Researcher: The target is the REDY-like protein HapK from Pseudomonadota: MPKFLLIAINGPTDGEGDEAAYNEWYDQVHAVDLMSVEGARSVRRFKVEAQNRIDKPYVNVTEIEGESAEAVMKELAEKASTFSDKIDRSSSVFILGREITKSV

The starting binder is a nanobody, numbered sequentially along its chain: QVQLVESGGGLVQAGGSLRLSCAASRRLDFGEAVAWFRQAPGKEREFVAKIILIIDKTTYGDSVKGRFTISRDNAEYLVYLQMDSLKPEDTAVYYCAAGNVFFGLEREDDLDYWGQGTQVTVSS

Modelled complex:
């Protein structure tokens, strides 16, 4: 079964308390929805410590097994399209990558 | 980078119908969706309808639910807005827009690409 990574790079809006609300929503709602996707194997979140082009503070990495990129995206669109008003949507990044090599 | 071009706008009497078309300059990524917005004079852009292309899931604004239908023809990379039972209140510039399926697509800031708009005028 092919393996994919969904990589999301984003962050909270700039209001008082928005970062806390964003992280709570991400951990309690969005990560749960991501794990409900067929073939989902892990959801891991990271605080960005260094970057040079994408000035956003958080990275989510979701490992998903599926038959194709299209099949994985259908599952994501059906099951993990949850939203928060506390996400700054400008310049947010989504990447779906297919695994092509083992670790080197 | 995608260009979106709306067509099909015009003048119609109340109770009439129009169909708008949105043509994309390339095949949209399966992570993308299309939405229609409208802007009446002196008002903010208002969400009308959206379609998540990969799953054909449609959503409508409350003011148009039951009267408008969004659909697509992937063979031609077209998205349609069928507008029935038109009212003078539907008079606006209608915009086609595209964005990422993981956003709500119901706020102006959710969309990455915008068409130039097509005028719809509904006379009483």

Where do they meet?

Modeller: Around the target's helical stretch from A69 to E78, its strand residue F94 and its loop residue R89. All three binder CDR loops take part. The structures and every effect on binding here are computed predictions, not measurements.

Researcher: The starting design is our reference. The first trial is G31K in CDR1, where glycine only grazes the target's M73. Does it do anything to predicted binding?

Modeller: Yes, it weakens it. Lysine also just brushes M73, while the binder's N100 loses the target's F94. A long, charged side chain may unsettle the neighbouring loop.

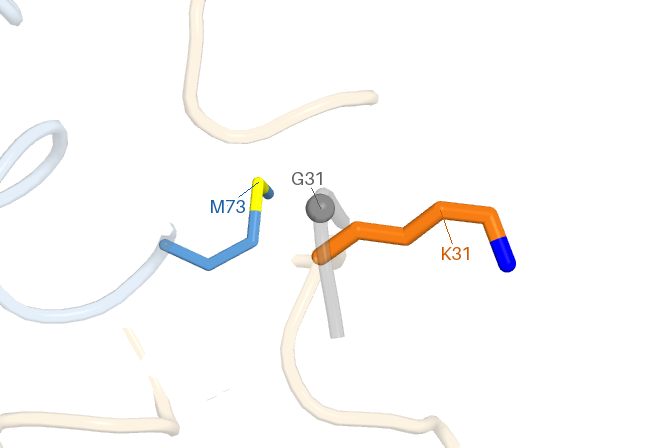
G31K beside M73, with the old side chain gray, the new one orange and target residues blue. In every panel, a dashed line is a polar contact in that particular model; the text counts only contacts that most of the models share.

Researcher: Take N100V, R107W and D110E in CDR3. N100 touches the target's F94, R107 sits near the like-charged target R89, and D110 forms a salt bridge with R89. Is the modelled grip weaker or stronger?

Modeller: Weaker, and the binder shifts position. V100 keeps F94 and W107 hardly reaches R89. E110 touches R89 without the bridge, so keeping the charge may not preserve the geometry.

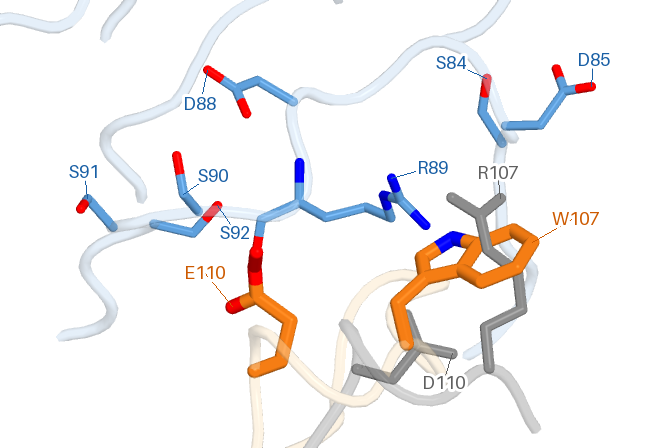
D110E and R107W near target D85, R89 and S90.

Researcher: Now N100F, F102L and L105G in CDR3. N100 meets the target's F94, F102 lies against M73, L76 and F94, and L105 has no stable contact. Is this predicted to be the better binder?

Modeller: No, comparable. F100 adds the target's M73 while L102 loses F94, perhaps an even trade of hydrophobic contact. G105 stays unengaged.

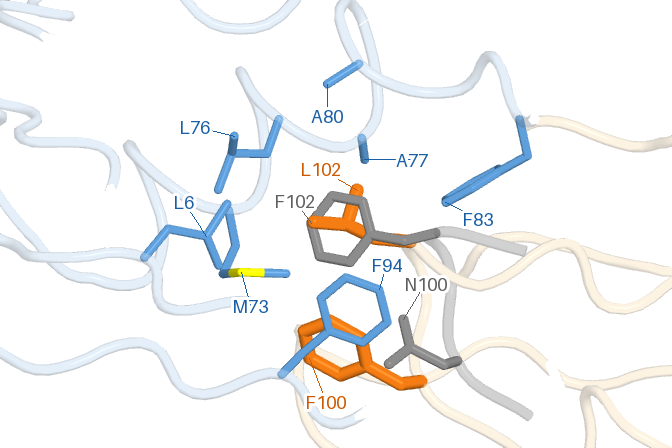
F102L and N100F with target M73, L76 and F94.

Researcher: Pair N100F and F102L with F30Q instead, replacing a CDR1 ring that rests on the target's A69 and M73. Is the predicted effect enhancing, neutral or detrimental?

Modeller: Neutral. Q30 only skims the target's E70, but F100 covers M73 and F94, and L102 reaches L6, L76 and F94. CDR3 may offset what CDR1 gives up.

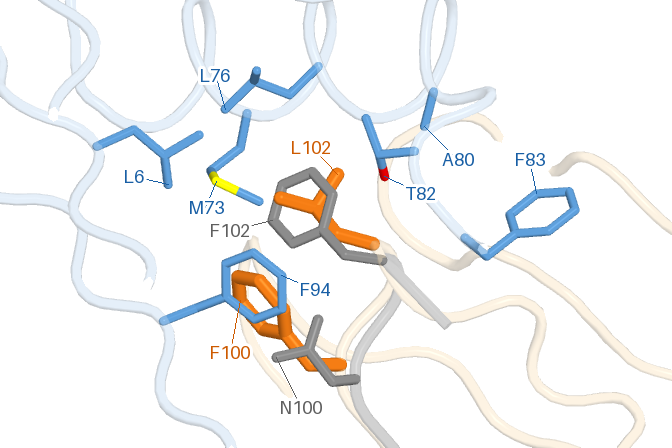
F102L and N100F with target L6, M73, L76 and F94.

Researcher: In CDR2, I54 lies on the target's E70, M73 and K74, and I55 on K74, A77 and E78. Would I54V with I55K be expected to tighten or loosen the grip?

Modeller: Loosen it. V54 retains only K74, and K55 scarcely touches its three partners. The pair probably strips hydrophobic cover from the helix, and lysine forms no bridge with E78 in return.

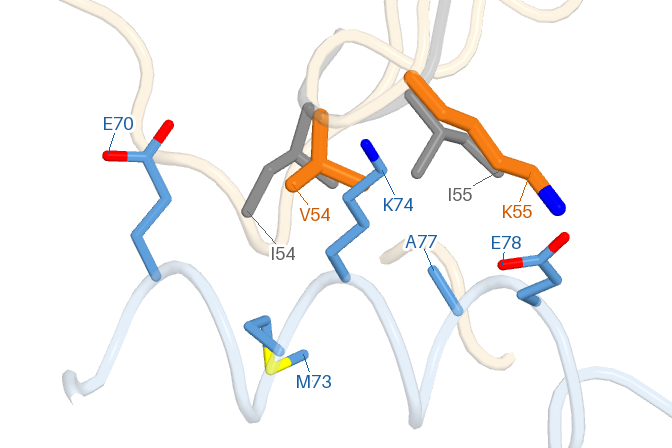
I54V and I55K against target M73, K74, A77 and E78.

Researcher: Consider I54L, F102V and R107K. I54 and F102 share the target's M73, F102 also covers L76 and F94, and R107 neighbours R89. Do they affect predicted binding?

Modeller: Yes, they weaken it. L54 keeps its contacts and K107 bridges to the target's D85, but V102 holds only F94. Valine may be too short to span the patch.

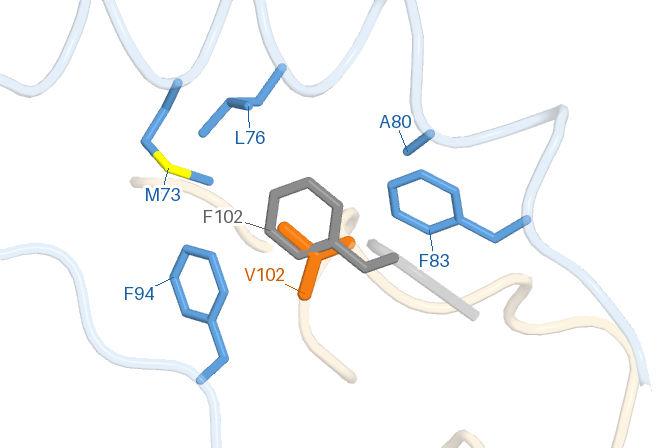
F102V with target M73, L76 and F94.

Researcher: Does F102L alone, replacing the ring on the target's M73, L76 and F94, weaken or strengthen the modelled grip?

Modeller: Neither, it is essentially unchanged. Leucine reaches all three, so an aromatic ring seems unnecessary here. Nearby, the binder's V101 gains the target's A77, and R107 replaces F103 against R89.

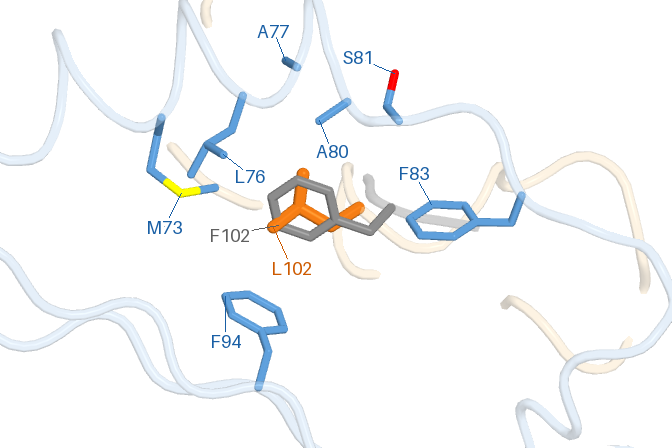
F102L with target M73, L76, A77 and F94.

Researcher: Next come G31L, F103S and D110Y. G31 grazes the target's M73, F103 in CDR3 rests on R89 and S92, and D110 bridges to R89. Is this variant predicted to bind better?

Modeller: No, worse. L31 meets M73, S103 hydrogen-bonds to R89, and Y110 lies against the target's F83 and R89. The salt bridge goes, as does the binder's F30 contact with A69, and those losses may outweigh the gains.

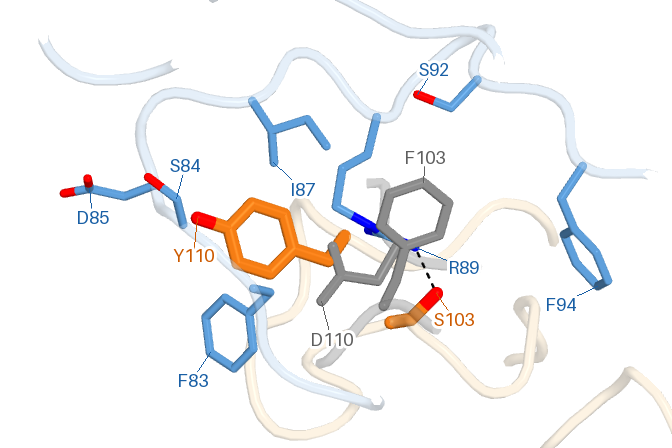
D110Y and F103S near target F83, R89 and S92.

Researcher: How would you classify the predicted effect of N100F alone, where asparagine touches the target's F94?

Modeller: Neutral. The ring meets F94, and the binder's F102 picks up the target's F83. F100 misses M73 this time, so it may add little useful cover.

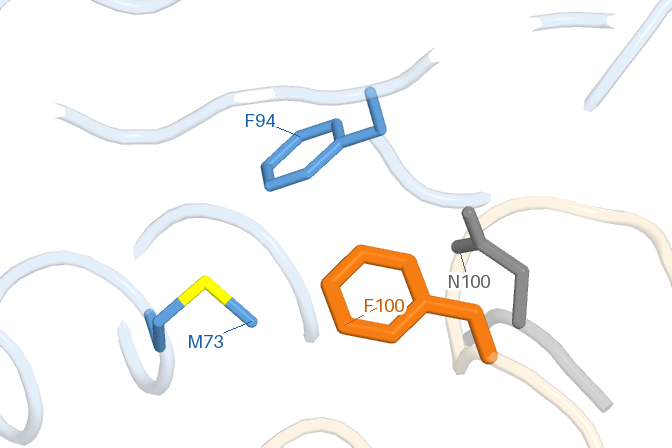
N100F with target M73 and F94.

Researcher: Combine N100F, beside the target's F94, with I54V, where isoleucine spans E70, M73 and K74. Would the modelled grip tighten or loosen?

Modeller: Neither, likely. V54 drops E70 but keeps M73 and K74, and F100 stays on F94. Valine appears tolerated, which casts suspicion on I55K in the earlier CDR2 pair.

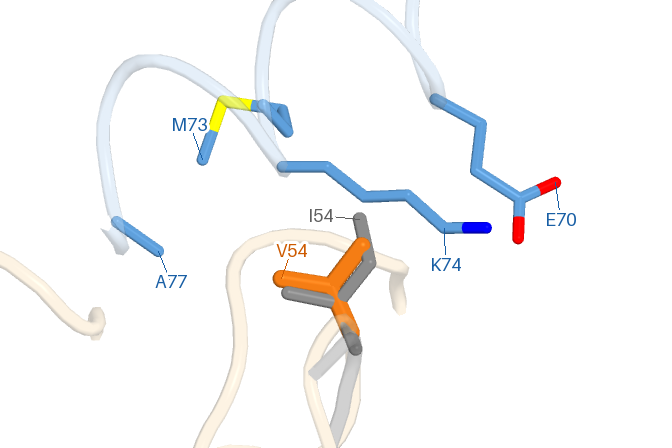
I54V against target E70, M73 and K74.

Researcher: Try N100F, F102L and F103L. The old residues at 100 and 102 share the target's F94, while F103 lies on R89 and S92. Does predicted binding change?

Modeller: Yes, it strengthens, and this becomes the reference. F100 covers the target's M73 and F94, L102 reaches L6, L76 and F94, L103 moves onto F94, and V101 gains M73. Less bulk may let CDR3 settle onto this hydrophobic patch, though F103L is never tested alone.

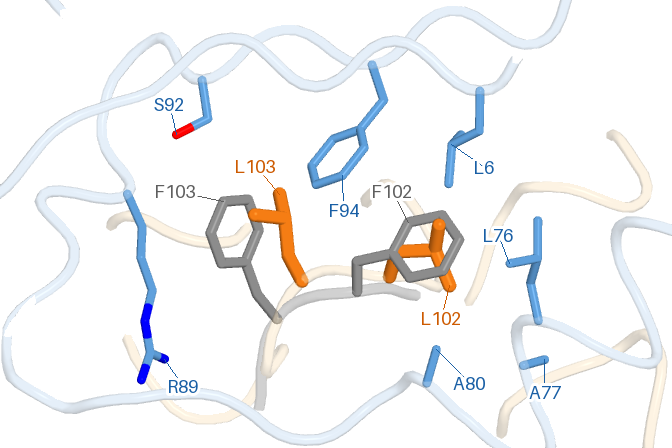
F102L and F103L with target L6, L76, R89 and F94.

Researcher: From that reference, take F30S, I54L and D110L. F30 touches the target's A69, E70 and M73, I54 touches E70, M73 and K74, and D110 bridges to R89. Is the predicted grip weaker or stronger?

Modeller: Weaker. L54 keeps its partners, but S30 disengages, and L110 meets the target's R89 and S90 without a bridge. The binder's E106 bridges to R89 instead, apparently without making up the losses.

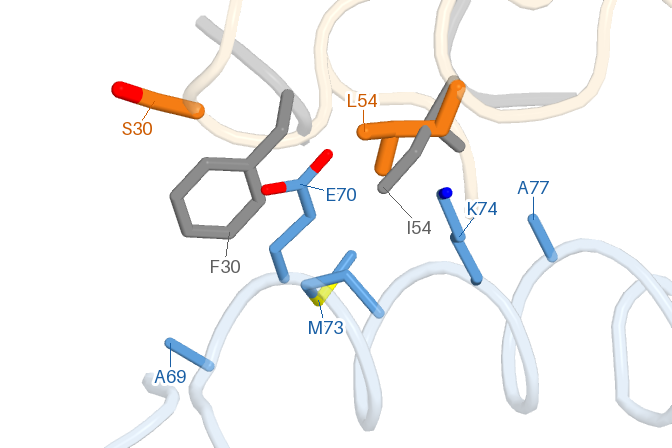
I54L and F30S near target A69, E70, M73 and K74.

Researcher: Now F100I, D109E and D110N. F100 spans the target's M73 and F94, D109 in CDR3 touches S90, and D110 pairs with R89. Is this a better binder in the predictions?

Modeller: No, far worse. I100 keeps only F94, and the binder's V101 also loses M73. E109 merely brushes R89, and uncharged N110 touches it without a bridge. Eroding both the hydrophobic and charged contacts may explain the large drop.

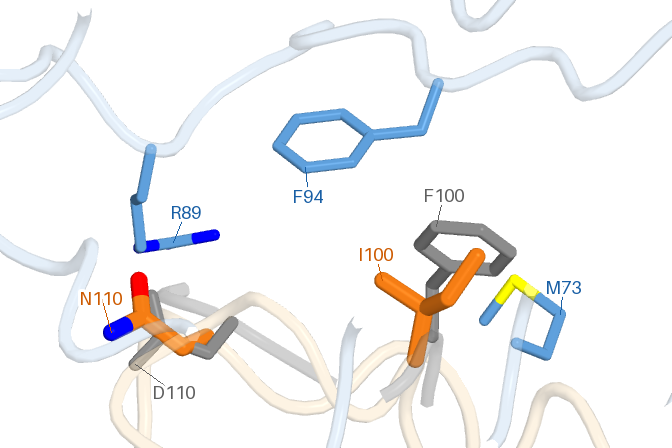
F100I and D110N with target M73, R89 and F94.

Researcher: What about I54V with V101P? Both old residues touch the target's M73, and I54 also meets E70 and K74. Enhancing, neutral or detrimental for predicted affinity?

Modeller: Enhancing, so both join the reference. V54 holds M73 and K74, P101 keeps M73, and the binder's L102 gains the target's A77. Proline may stiffen CDR3 in a suitable shape, but its contribution is not isolated.

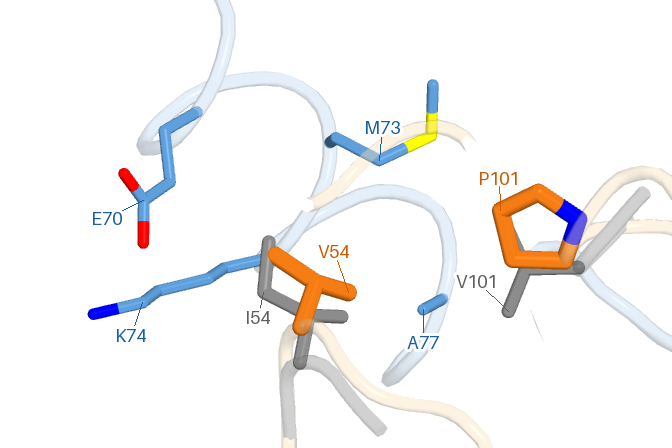
I54V and V101P with target E70, M73, K74 and A77.

Researcher: Take F100W, L102I and D110T. F100 covers the target's M73 and F94, L102 spans L6, M73, L76, A77 and F94, and D110 bridges to R89. Would they be expected to tighten or loosen the hold?

Modeller: Loosen it. W100 keeps both partners, but I102 touches just the target's M73, L76 and S81. T110 loses the bridge, which the binder's D109 takes over. Isoleucine, branching close to the backbone, may fit less well than leucine.

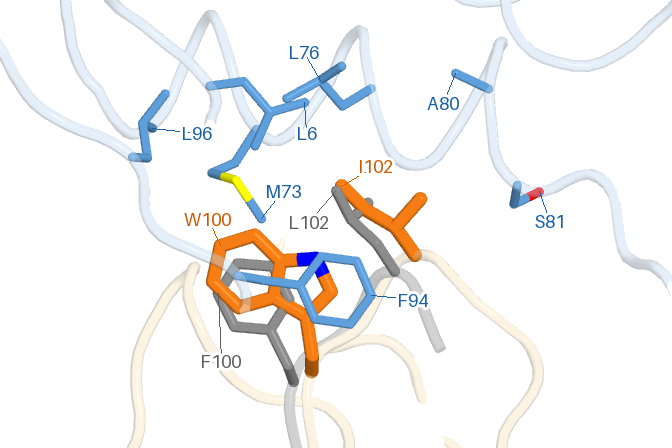
L102I and F100W with target L6, M73, L76, S81 and F94.

Researcher: Consider L102F with R107E. L102 sits in that same hydrophobic patch, and R107 lies against the target's R89 despite their shared charge. Any effect on predicted binding?

Modeller: Yes, it is much weaker, even though E107 bridges to R89. F102 keeps the target's M73, L76 and A77 but loses L6 and F94. The ring matched leucine in the starting loop, so it may fit the remodelled one poorly, or R107E may be responsible.

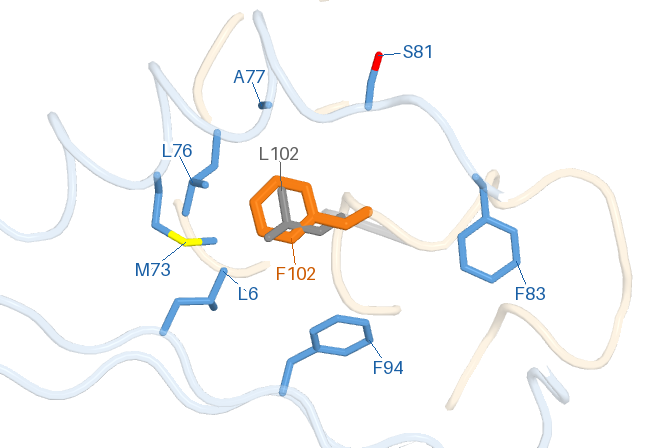
L102F with target L6, M73, L76, A77 and F94.

Researcher: Does L103G, removing a side chain that rests on the target's F94, weaken or strengthen the modelled grip?

Modeller: It strengthens it, making this the reference. G103 hardly touches F94, while the binder's F100 gains the target's L6 and L102 loses M73. Those contacts don't clearly explain the gain, though glycine may give the loop room to settle.

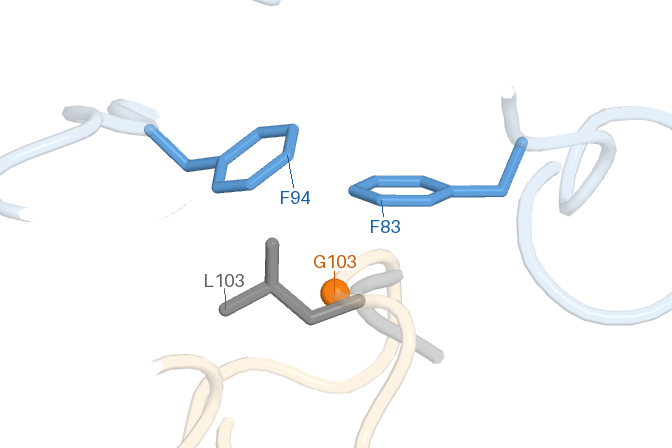
L103G near target F83 and F94.

Researcher: Which design is best overall?

Modeller: That one, carrying I54V, N100F, V101P, F102L and F103G. It is predicted to bind far better than the start, with a confidently modelled interface: QVQLVESGGGLVQAGGSLRLSCAASRRLDFGEAVAWFRQAPGKEREFVAKIILVIDKTTYGDSVKGRFTISRDNAEYLVYLQMDSLKPEDTAVYYCAAGFPLGGLEREDDLDYWGQGTQVTVSS

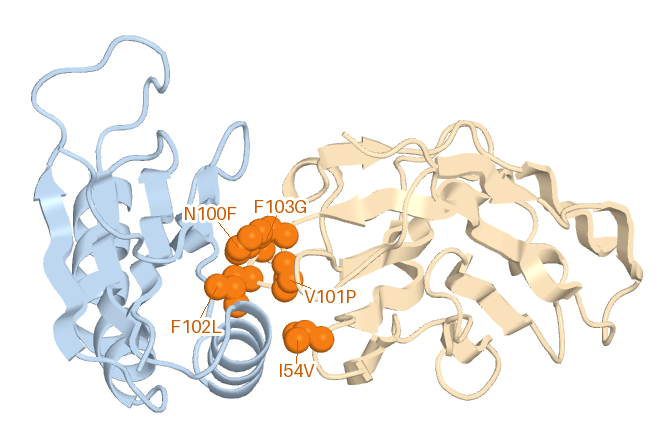
The final complex, target pale blue and binder pale orange, with side chains that differ from the start as orange spheres.

Researcher: What does this target want from a binder?

Modeller: The predictions favor hydrophobic cover over the target's L6, M73, L76, A77 and F94. In the binder, that means an aromatic F100, a compact P101 and a leucine at 102, with glycine leaving room at 103. Along the target's helix, they favor nonpolar side chains: F30 on A69, E70 and M73, V54 on M73 and K74, and I55 on K74, A77 and E78. At the target's R89, they favor the salt bridge from D110. Every design replacing that aspartate fares worse, though always alongside other changes.

Avoid lysine at binder position 31. On the weaker evidence of combined changes, be wary of lysine at 55, valine or isoleucine at 102, and phenylalanine there once the loop is remodelled. A new salt bridge is no guarantee either, since several appear in designs predicted to bind worse.